Engineer: What surface of the target, rodent beta-microseminoprotein, does this 66-residue minibinder cover?

The target is: MKALLGSFVVLATFMTSCNAQCYFIPGTEPGMNLNDECQDIDGAKYPVHKTWQTENCFECTCNEEGIQCCNKVPVPSGYDRLNCKTIFYKENCTYSVVERDDPGKTCDVSNWVL

The starting binder is: EIIQLGPNFRVEVLEVRREGNDSYYLAVKIYPDPDPDYYYRARLRAYRSGNFTIFEILSYERVRRQ

The predicted pose of the binder on its target:
């Protein structure tokens, strides 16, 4: 129990560094001339060199080694955290920073990070 | 325990094993969105590559959601 909890804390620290996050689905299909395409874990197929965006707001690229998907959504970091809050809009994969007491009003954001 | 990749991608971690300073083996459940009949049981390797944290999918299998 304690060792498992400690491992999650170390993993969380590892993940919260300033690095962009990606996942990779290795290609398993030999003889690329048969299909010359990638297949994701849901079974969807994409031609080599295609780039697309997932419903989870990752940008994916199919190449000869497989599918690599990376987060491309900028995250606001320079704003008044006391009086403002972030809202994530899944439909267009963007954050907005708004006043807590009046979300119809936007807040100034001085810095965005990936 | 649930971890979130980027703003909206959810992964439930079942097991974590550190393999090196910046390398971890993970046993996870992946929940496709929208709410499908299945989830994926997968094994991942998490590591650093330049300025990126890479979650490489080593294996996966589809499991009927219960």
């Amino acid at each position: 129990m304690k060792a498992l909890l400690g491992s999650f804390v170390v993993l969380a620290t590892f993940m919260t560094s300033c690095n962009a996050q990606c996942y990779f689905i290795p290609g398993t299909e030999p003889g690329m001339n048969l299909n010359d395409e990638c297949q994701d874990i849901d079974g969807a197929k994409y031609p080599v060199h295609k780039t697309w965006q997932t419903e989870n707001c990752f940008e994916c690229t199919c190449n000869e080694e497989g599918i690599q998907c990376c987060n491309k959504v900028p995250v606001p970091s320079g704003y008044d955290r006391l009086n403002c809050k972030t809202i994530f809009y899944k439909e267009n994969c963007t954050y907005s920073v708004v006043e807590r007491d009046d979300p119809g009003k936007t807040c100034d954001v001085s810095n965005w990070v990936l | 325990e649930i971890i979130q990749l980027g703003p909206n991608f959810r992964v439930e971690v079942l097991e974590v094993r550190r393999e090196g300073n910046d390398s971890y083996y993970l046993a996870v459940k992946i929940y496709p969105d929208p709410d499908p009949d299945y989830y994926y049981r997968a094994r991942l390797r998490a590591y650093r590559s330049g300025n990126f944290t890479i979650f490489e999918i080593l294996s996966y299998e589809r499991v009927r959601r219960q």

Analyst: It covers a hydrophobic helix face carrying target Leu11, Phe14 and Met15, and the strand edge from Ala20 to Phe24, which pairs with the binder's fifth strand and the loop before it. It also reaches target Ile41 and Asp42, and a patch around Phe58 and Tyr95. All structures and outcomes here come from computation, with no experiment behind them.

Engineer: Binder Phe52, in the fifth strand, rests against target Ala20 and Cys22. Is p.Phe52Gln likely to hurt the interaction?

Analyst: No, it is predicted to help, and this becomes the working design. Gln52 keeps only the Cys22 contact. Binder Arg48 gains target Cys18, while contacts with target Gln21, Ile25 and Phe58 drop away. A polar side chain may suit this spot, though the contacts don't clearly explain the gain.

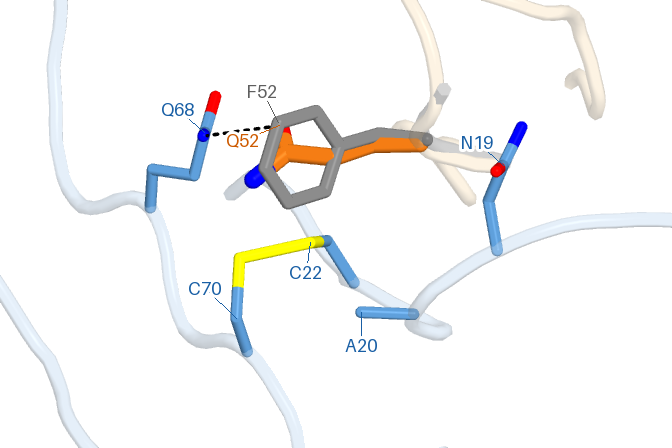
The p.Phe52Gln site, with the old side chain gray, the new one orange, and target residues including Ala20, Cys22 and Gln68 blue. These views use one predicted model apiece and draw its polar contacts as dashes; some don't hold up in repeat predictions, and the text doesn't count them.

Engineer: Binder Pro34 sits in a loop with no lasting target contact. Does the p.Pro34Asp variant hold on more tightly?

Analyst: Seemingly not; its predicted grip loosens, so Pro34 stays. Asp34 lies near target Glu55, and repulsion between the two negative charges is a plausible cost in this setting.

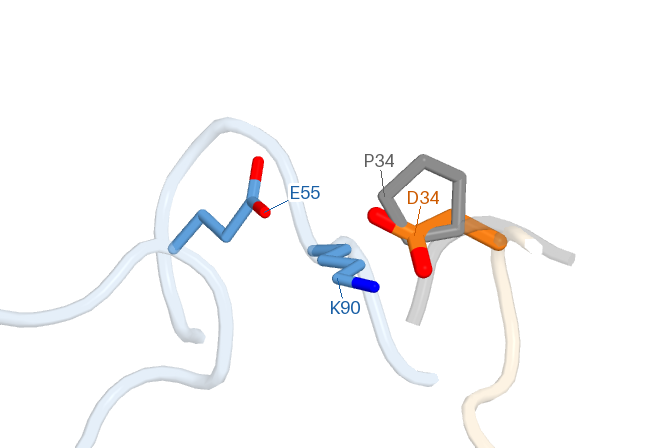
The p.Pro34Asp site with target Glu55 and Lys90.

Engineer: Binder loop residue Asn8 touches target Asn56. Binder Phe55, in the fifth strand, contacts target Met15 and Tyr23 and pairs its backbone with Cys22 and Phe24. Rate p.Asn8Gly + p.Phe55Tyr: helps, hurts, or neutral?

Analyst: Hurts badly, in the prediction, and the pair is dropped. No reliable binding arrangement emerges, so I can't describe new contacts or blame either mutation.

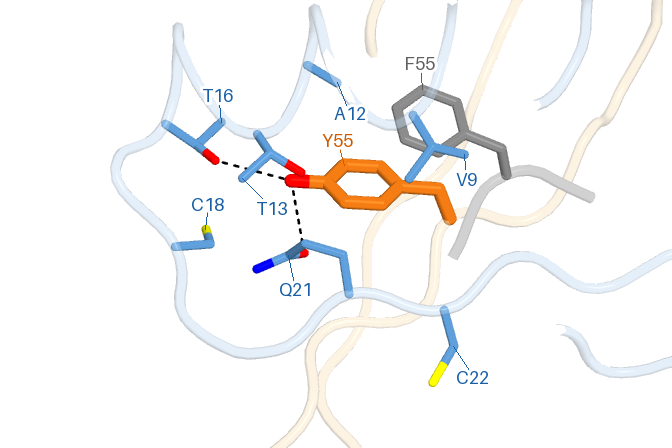
The p.Phe55Tyr site with target Cys18, Gln21 and Cys22.

Engineer: Binder Val16, in the second strand, touches target Ser7, Phe8 and Leu11. Binder Tyr60, in the fifth, touches target Ile41, and binder Phe55 sits as before. Categorise p.Val16Ala + p.Phe55Tyr + p.Tyr60Arg: affinity-enhancing, affinity-reducing, or affinity-neutral.

Analyst: Affinity-enhancing, as modelled, and all three enter the working design. Ala16 only grazes target Leu11. Tyr55 keeps the backbone pairing and adds a hydrogen bond to target Gln21, while Arg60 lies against Ile41 and bonds to its backbone. Packing on the target helix also shifts, with binder Val13 gaining Leu11 and Met15. The added hydrogen bonds may contribute, but no mutation is isolated.

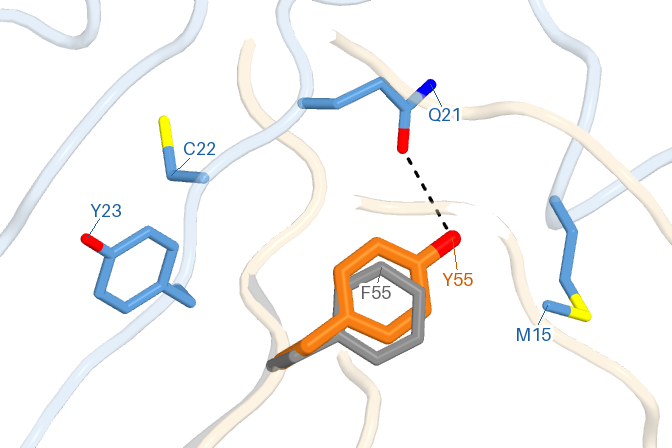
The p.Phe55Tyr site with target Met15, Gln21, Cys22 and Tyr23.

Engineer: Binder Gln52 now touches target Cys22 and hydrogen-bonds to Gln68. How does p.Gln52Phe compare with the working design?

Analyst: Its predicted affinity falls far short, and its placement is uncertain. A phenyl ring cannot replace the amide's bond to Gln68, which may be part of the reason. Gln52 stays.

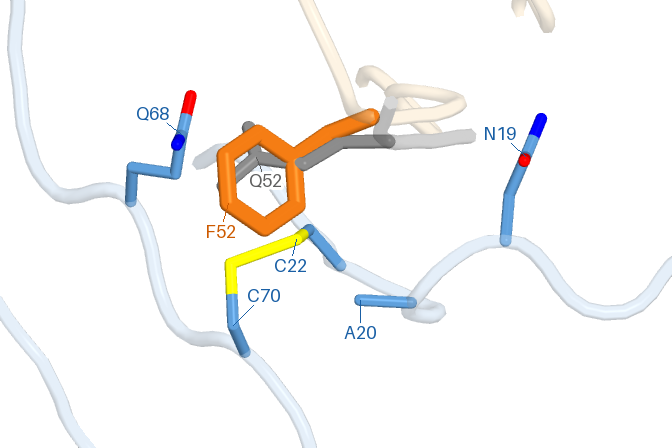
The p.Gln52Phe variant laid onto the earlier design's pose, with target Ala20, Cys22 and Gln68.

Engineer: Binder Arg60 lies against target Ile41 and bonds to its backbone. Is p.Arg60Phe likely to hurt?

Analyst: Yes, the predicted loss is large, with no dependable pose. Phenylalanine offers packing surface but no side-chain hydrogen-bond donor, which this target loop may need.

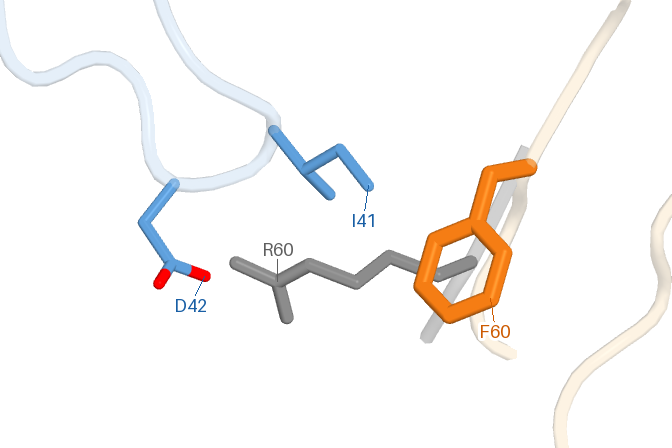
The p.Arg60Phe site with target Ile41 and Asp42.

Engineer: Binder loop residue Pro32 has no consistent partner, while Gln52 meets target Cys22 and Gln68. Does p.Pro32Asp + p.Gln52Phe hold on more tightly?

Analyst: Seemingly not; the modelled grip is far looser. Asp32 just brushes target Asn56, and Phe52 covers Ala20 and Cys22 without the Gln68 bond. That fits the result for Phe52 alone, though Asp32 may add to the cost.

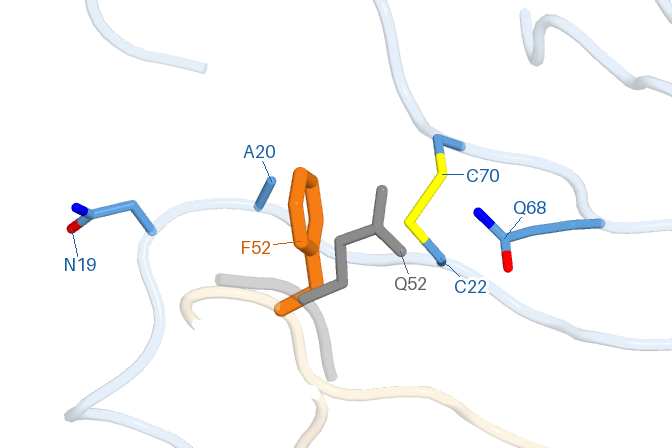
The p.Gln52Phe site with target Ala20, Cys22 and Gln68.

Engineer: Binder Tyr24, in the third strand, contacts target Leu11 and Phe14. In the fifth, Ile57 pairs its backbone with target Phe24, and Arg60 holds target Ile41. How would you rate p.Tyr24His + p.Ile57Leu + p.Arg60Lys?

Analyst: It is predicted to hurt severely, leaving no trustworthy contacts. Each swap looks conservative, but together they alter side-chain size or shape at three parts of the interface, and their effects can't be separated.

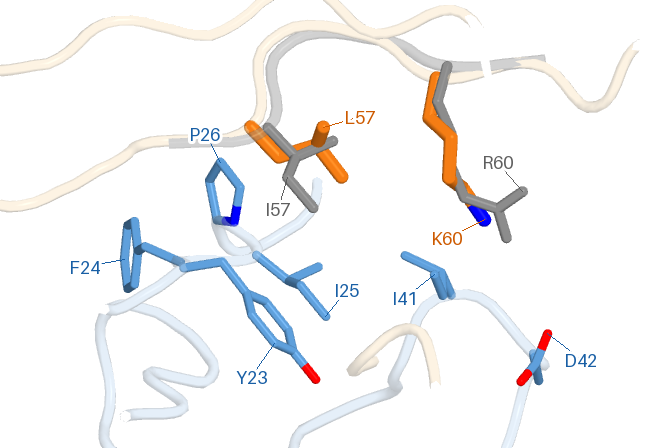
The p.Ile57Leu + p.Arg60Lys sites laid onto the earlier design's pose, with target Tyr23, Phe24, Ile41 and Asp42.

Engineer: Binder Leu5, in the first strand, nestles against target Met15 and Gln21. Which category fits p.Leu5Gln?

Analyst: Strongly affinity-reducing, by prediction, and the binder has no well-defined position. A polar amide is probably a poor substitute for leucine beside the hydrophobic methionine.

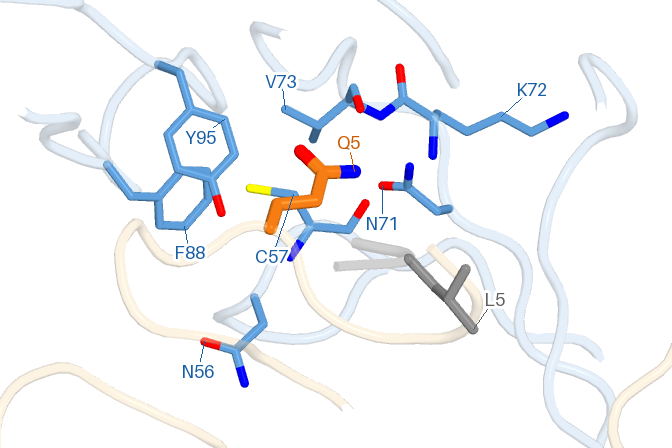
The p.Leu5Gln variant laid onto the earlier design's pose, with target Asn56, Val73, Phe88 and Tyr95.

Engineer: Binder Arg60 still touches target Ile41 and bonds to its backbone. How does p.Arg60His compare with the working design?

Analyst: It falls far short in computed affinity, without a credible complex. Histidine can form hydrogen bonds, but it is shorter and mostly uncharged, so reach or charge may matter here.

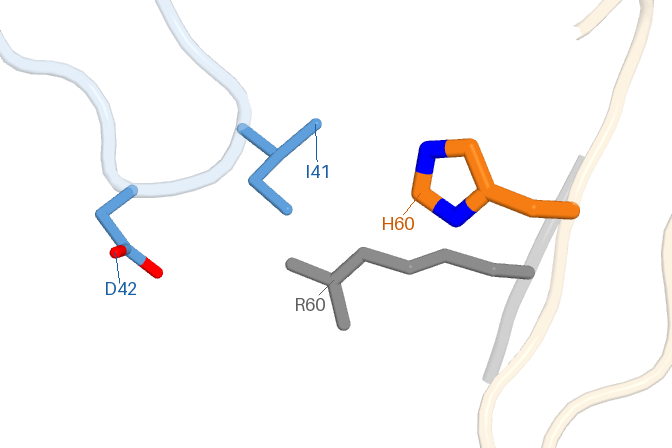
The p.Arg60His variant laid onto the earlier design's pose, with target Ile41 and Asp42.

Engineer: Binder Phe9, in the second strand, leans on target Phe58. Is p.Phe9Gln likely to hurt?

Analyst: Yes, binding is expected to suffer greatly, and the docking is unresolved. The likely cost is the loss of hydrophobic packing between two aromatic rings.

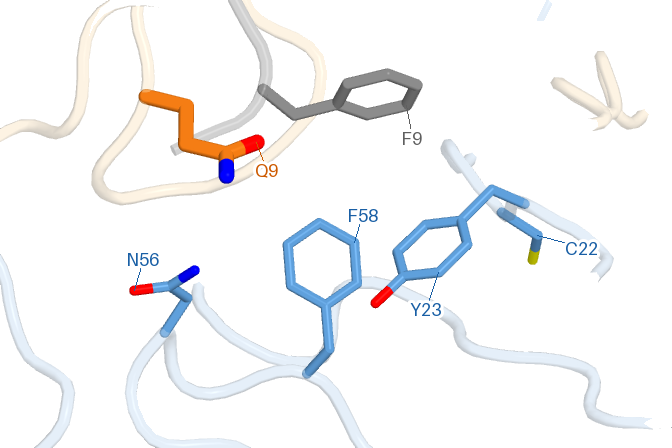
The p.Phe9Gln site with target Tyr23, Asn56 and Phe58.

Engineer: Binder loop residue Pro7 sits among target Asn56, Phe58, Val73, Phe88 and Tyr95, and binder Ile57 pairs with target Phe24. Does p.Pro7Leu + p.Ile57Met hold on more tightly?

Analyst: Seemingly not; its predicted grip loosens sharply, and no pose is convincing. Proline's compact ring may both shape the loop and fit that largely aromatic patch, but either mutation could be responsible.

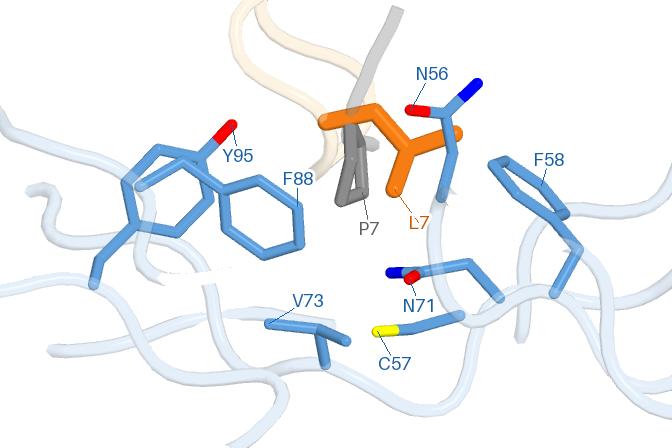
The p.Pro7Leu site laid onto the earlier design's pose, with target Phe58, Val73, Phe88 and Tyr95.

Engineer: Binder Leu5 meets target Met15 and Gln21, binder Phe9 meets target Phe58, and the fifth strand's Glu56 lies against target Phe24 and Pro26. Rate p.Leu5Met + p.Phe9Glu + p.Glu56Leu.

Analyst: Hurts heavily, as computed, with an interface too uncertain to read. Putting a charge in place of Phe9 echoes the glutamine result, although the other mutations may share the blame.

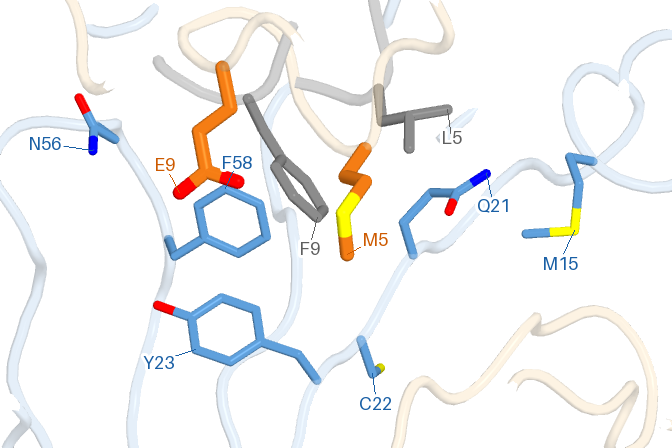
The p.Leu5Met + p.Phe9Glu sites with target Met15, Gln21, Tyr23 and Phe58.

Engineer: In the binder's fifth strand, Ile54 touches target Cys22 and Ile57 pairs with target Phe24. Categorise p.Ile54Leu + p.Ile57Arg.

Analyst: Affinity-reducing by a wide predicted margin, with no settled placement. Both mutations remove beta-branched residues, which favor strand geometry, so the pairing edge may be destabilised. The working design remains the one that introduces Ala16, Tyr55 and Arg60.

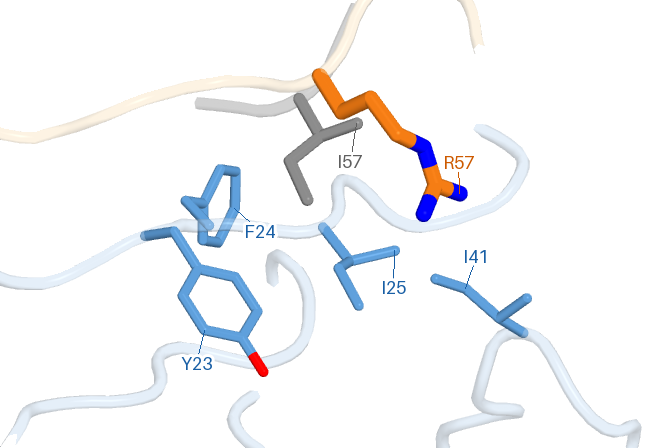
The p.Ile57Arg site with target Tyr23, Phe24, Ile25 and Ile41.

Engineer: In the binder's loops, Asn8 touches target Asn56 and Pro34 has no regular partner. How does p.Asn8Gly + p.Pro34Asp compare with the working design?

Analyst: It comes out ahead in predicted affinity, and both mutations are carried forward. Gly8 scarcely reaches Asn56 and Asp34 makes no stable contact, so the contacts don't explain the gain. Each mutation also appears in an earlier losing design, suggesting that their effects depend on the surrounding sequence.

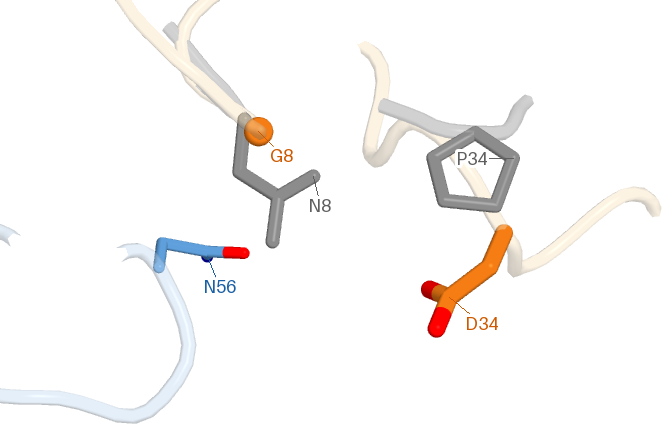
The p.Asn8Gly + p.Pro34Asp sites with target Asn56.

Engineer: Binder Ala27, in the third strand, makes no persistent contact, and Gln52 still meets target Cys22 and Gln68. Is p.Ala27Asp + p.Gln52Phe likely to hurt?

Analyst: Yes, the prediction is worse, and neither is kept. Phe52 again trades the Gln68 bond for contact with target Ala20. Binder Gln4 also loses target Val75 and Tyr95. This fits a preference for Gln52, though Asp27's share is unknown.

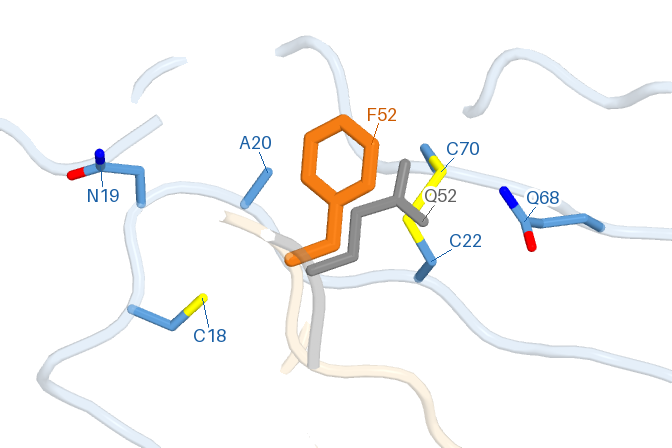
The p.Gln52Phe site with target Ala20, Cys22 and Gln68.

Engineer: Binder Arg60 now rests on target Ile41 and forms a salt bridge with Asp42. Does p.Arg60Tyr hold on more tightly?

Analyst: Seemingly not; its modelled grip is much weaker. Tyr60 keeps the Ile41 contact but loses the salt bridge, and binder Gln4 again loses its partners. Together with phenylalanine and histidine, this suggests that the target loop prefers a long, positive side chain to a ring.

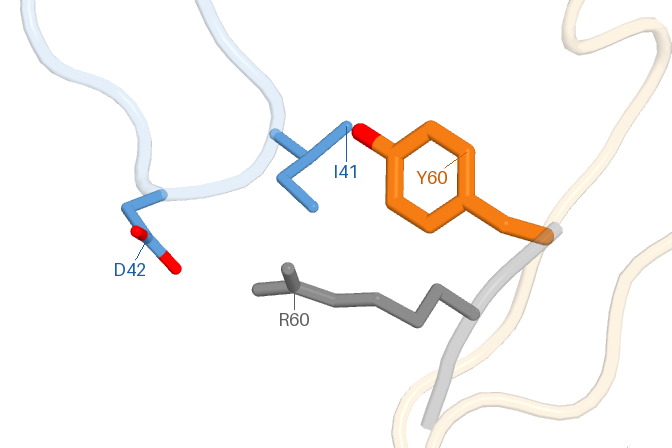
The p.Arg60Tyr site with target Ile41 and Asp42.

Engineer: Binder loop residue Asp33 skims target Tyr95, and the fourth strand's Ala46 touches target Phe14. Binder Tyr55 contacts target Met15 and Tyr23, bonds to Gln21 and pairs with the strand edge. Rate p.Asp33Ser + p.Ala46Pro + p.Tyr55Phe.

Analyst: Hurts greatly, according to the prediction. Ser33 grazes target Asn56, and Pro46 still touches Phe14. Phe55 keeps the pairing and Tyr23 but loses Gln21 and Met15. The missing hydroxyl may matter, as may putting proline, which lacks a backbone hydrogen-bond donor, into a strand.

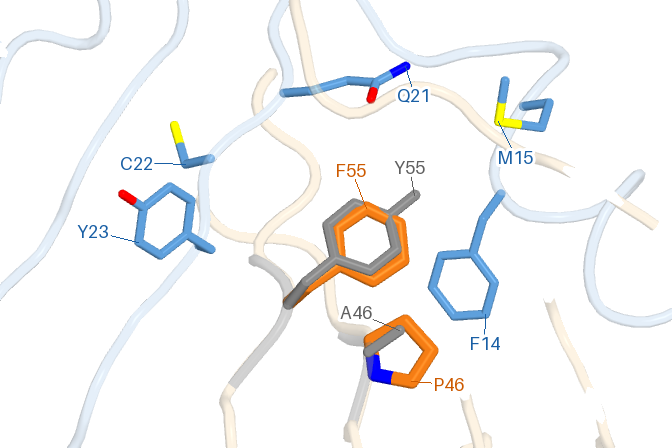
The p.Ala46Pro + p.Tyr55Phe sites with target Phe14, Met15, Gln21 and Tyr23.

Engineer: Binder Ile57 now fits against target Tyr23 and Ile41 while pairing with Phe24. Categorise p.Ile57Met.

Analyst: Strongly affinity-reducing, as modelled, so Ile57 stays. Met57 preserves the backbone pairing but loses both packing contacts. Hydrophobicity alone seems insufficient, and isoleucine's branched shape probably matters, consistent with the combined designs that replace it.

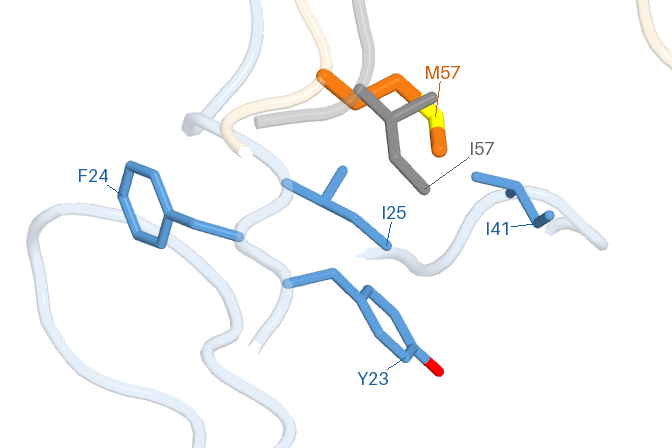
The p.Ile57Met site with target Tyr23, Phe24, Ile25 and Ile41.

Engineer: Which design is best overall?

Analyst: The one carrying p.Asn8Gly + p.Val16Ala + p.Pro34Asp + p.Phe52Gln + p.Phe55Tyr + p.Tyr60Arg. It is predicted to bind far better than the start, with a confidently modelled interface.

Its sequence is: EIIQLGPGFRVEVLEARREGNDSYYLAVKIYPDDDPDYYYRARLRAYRSGNQTIYEILSRERVRRQ

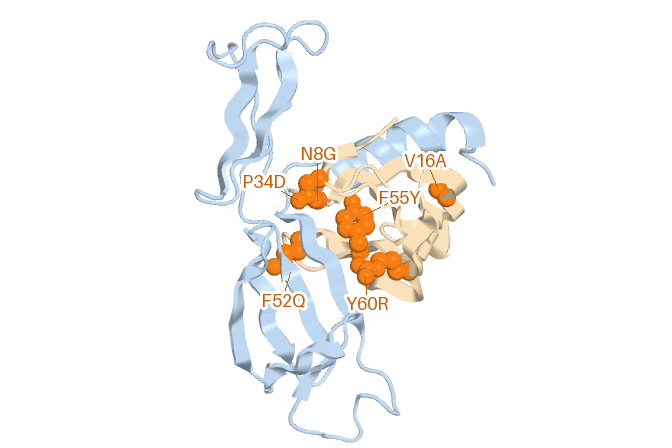
The whole final complex, with the target pale blue, the binder pale orange, and side chains that differ from the start as orange spheres.

Engineer: What does this target want from a binder?

Analyst: The predictions favor an edge strand whose backbone, at binder positions 51, 53, 55 and 57, pairs with target Ala20, Cys22 and Phe24. Along it, single mutations support a polar Gln52 near target Gln68, a branched Ile57 against target Tyr23 and Ile41, and a long, positive Arg60 beside target Asp42. Tyr55 bonding to target Gln21 also looks useful, though that evidence comes only from combinations.

They also favor hydrophobic packing from binder Leu5 on target Met15 and binder Phe9 on target Tyr23 and Phe58. Binder Pro7 in the aromatic patch and binder Tyr24 on the helix seem worth keeping, though neither is changed alone. The predictions argue against polar replacements at binder positions 5 and 9, phenylalanine at 52, methionine at 57 and rings at 60. Loop mutations at 8 and 34 need judging within the sequence that carries them.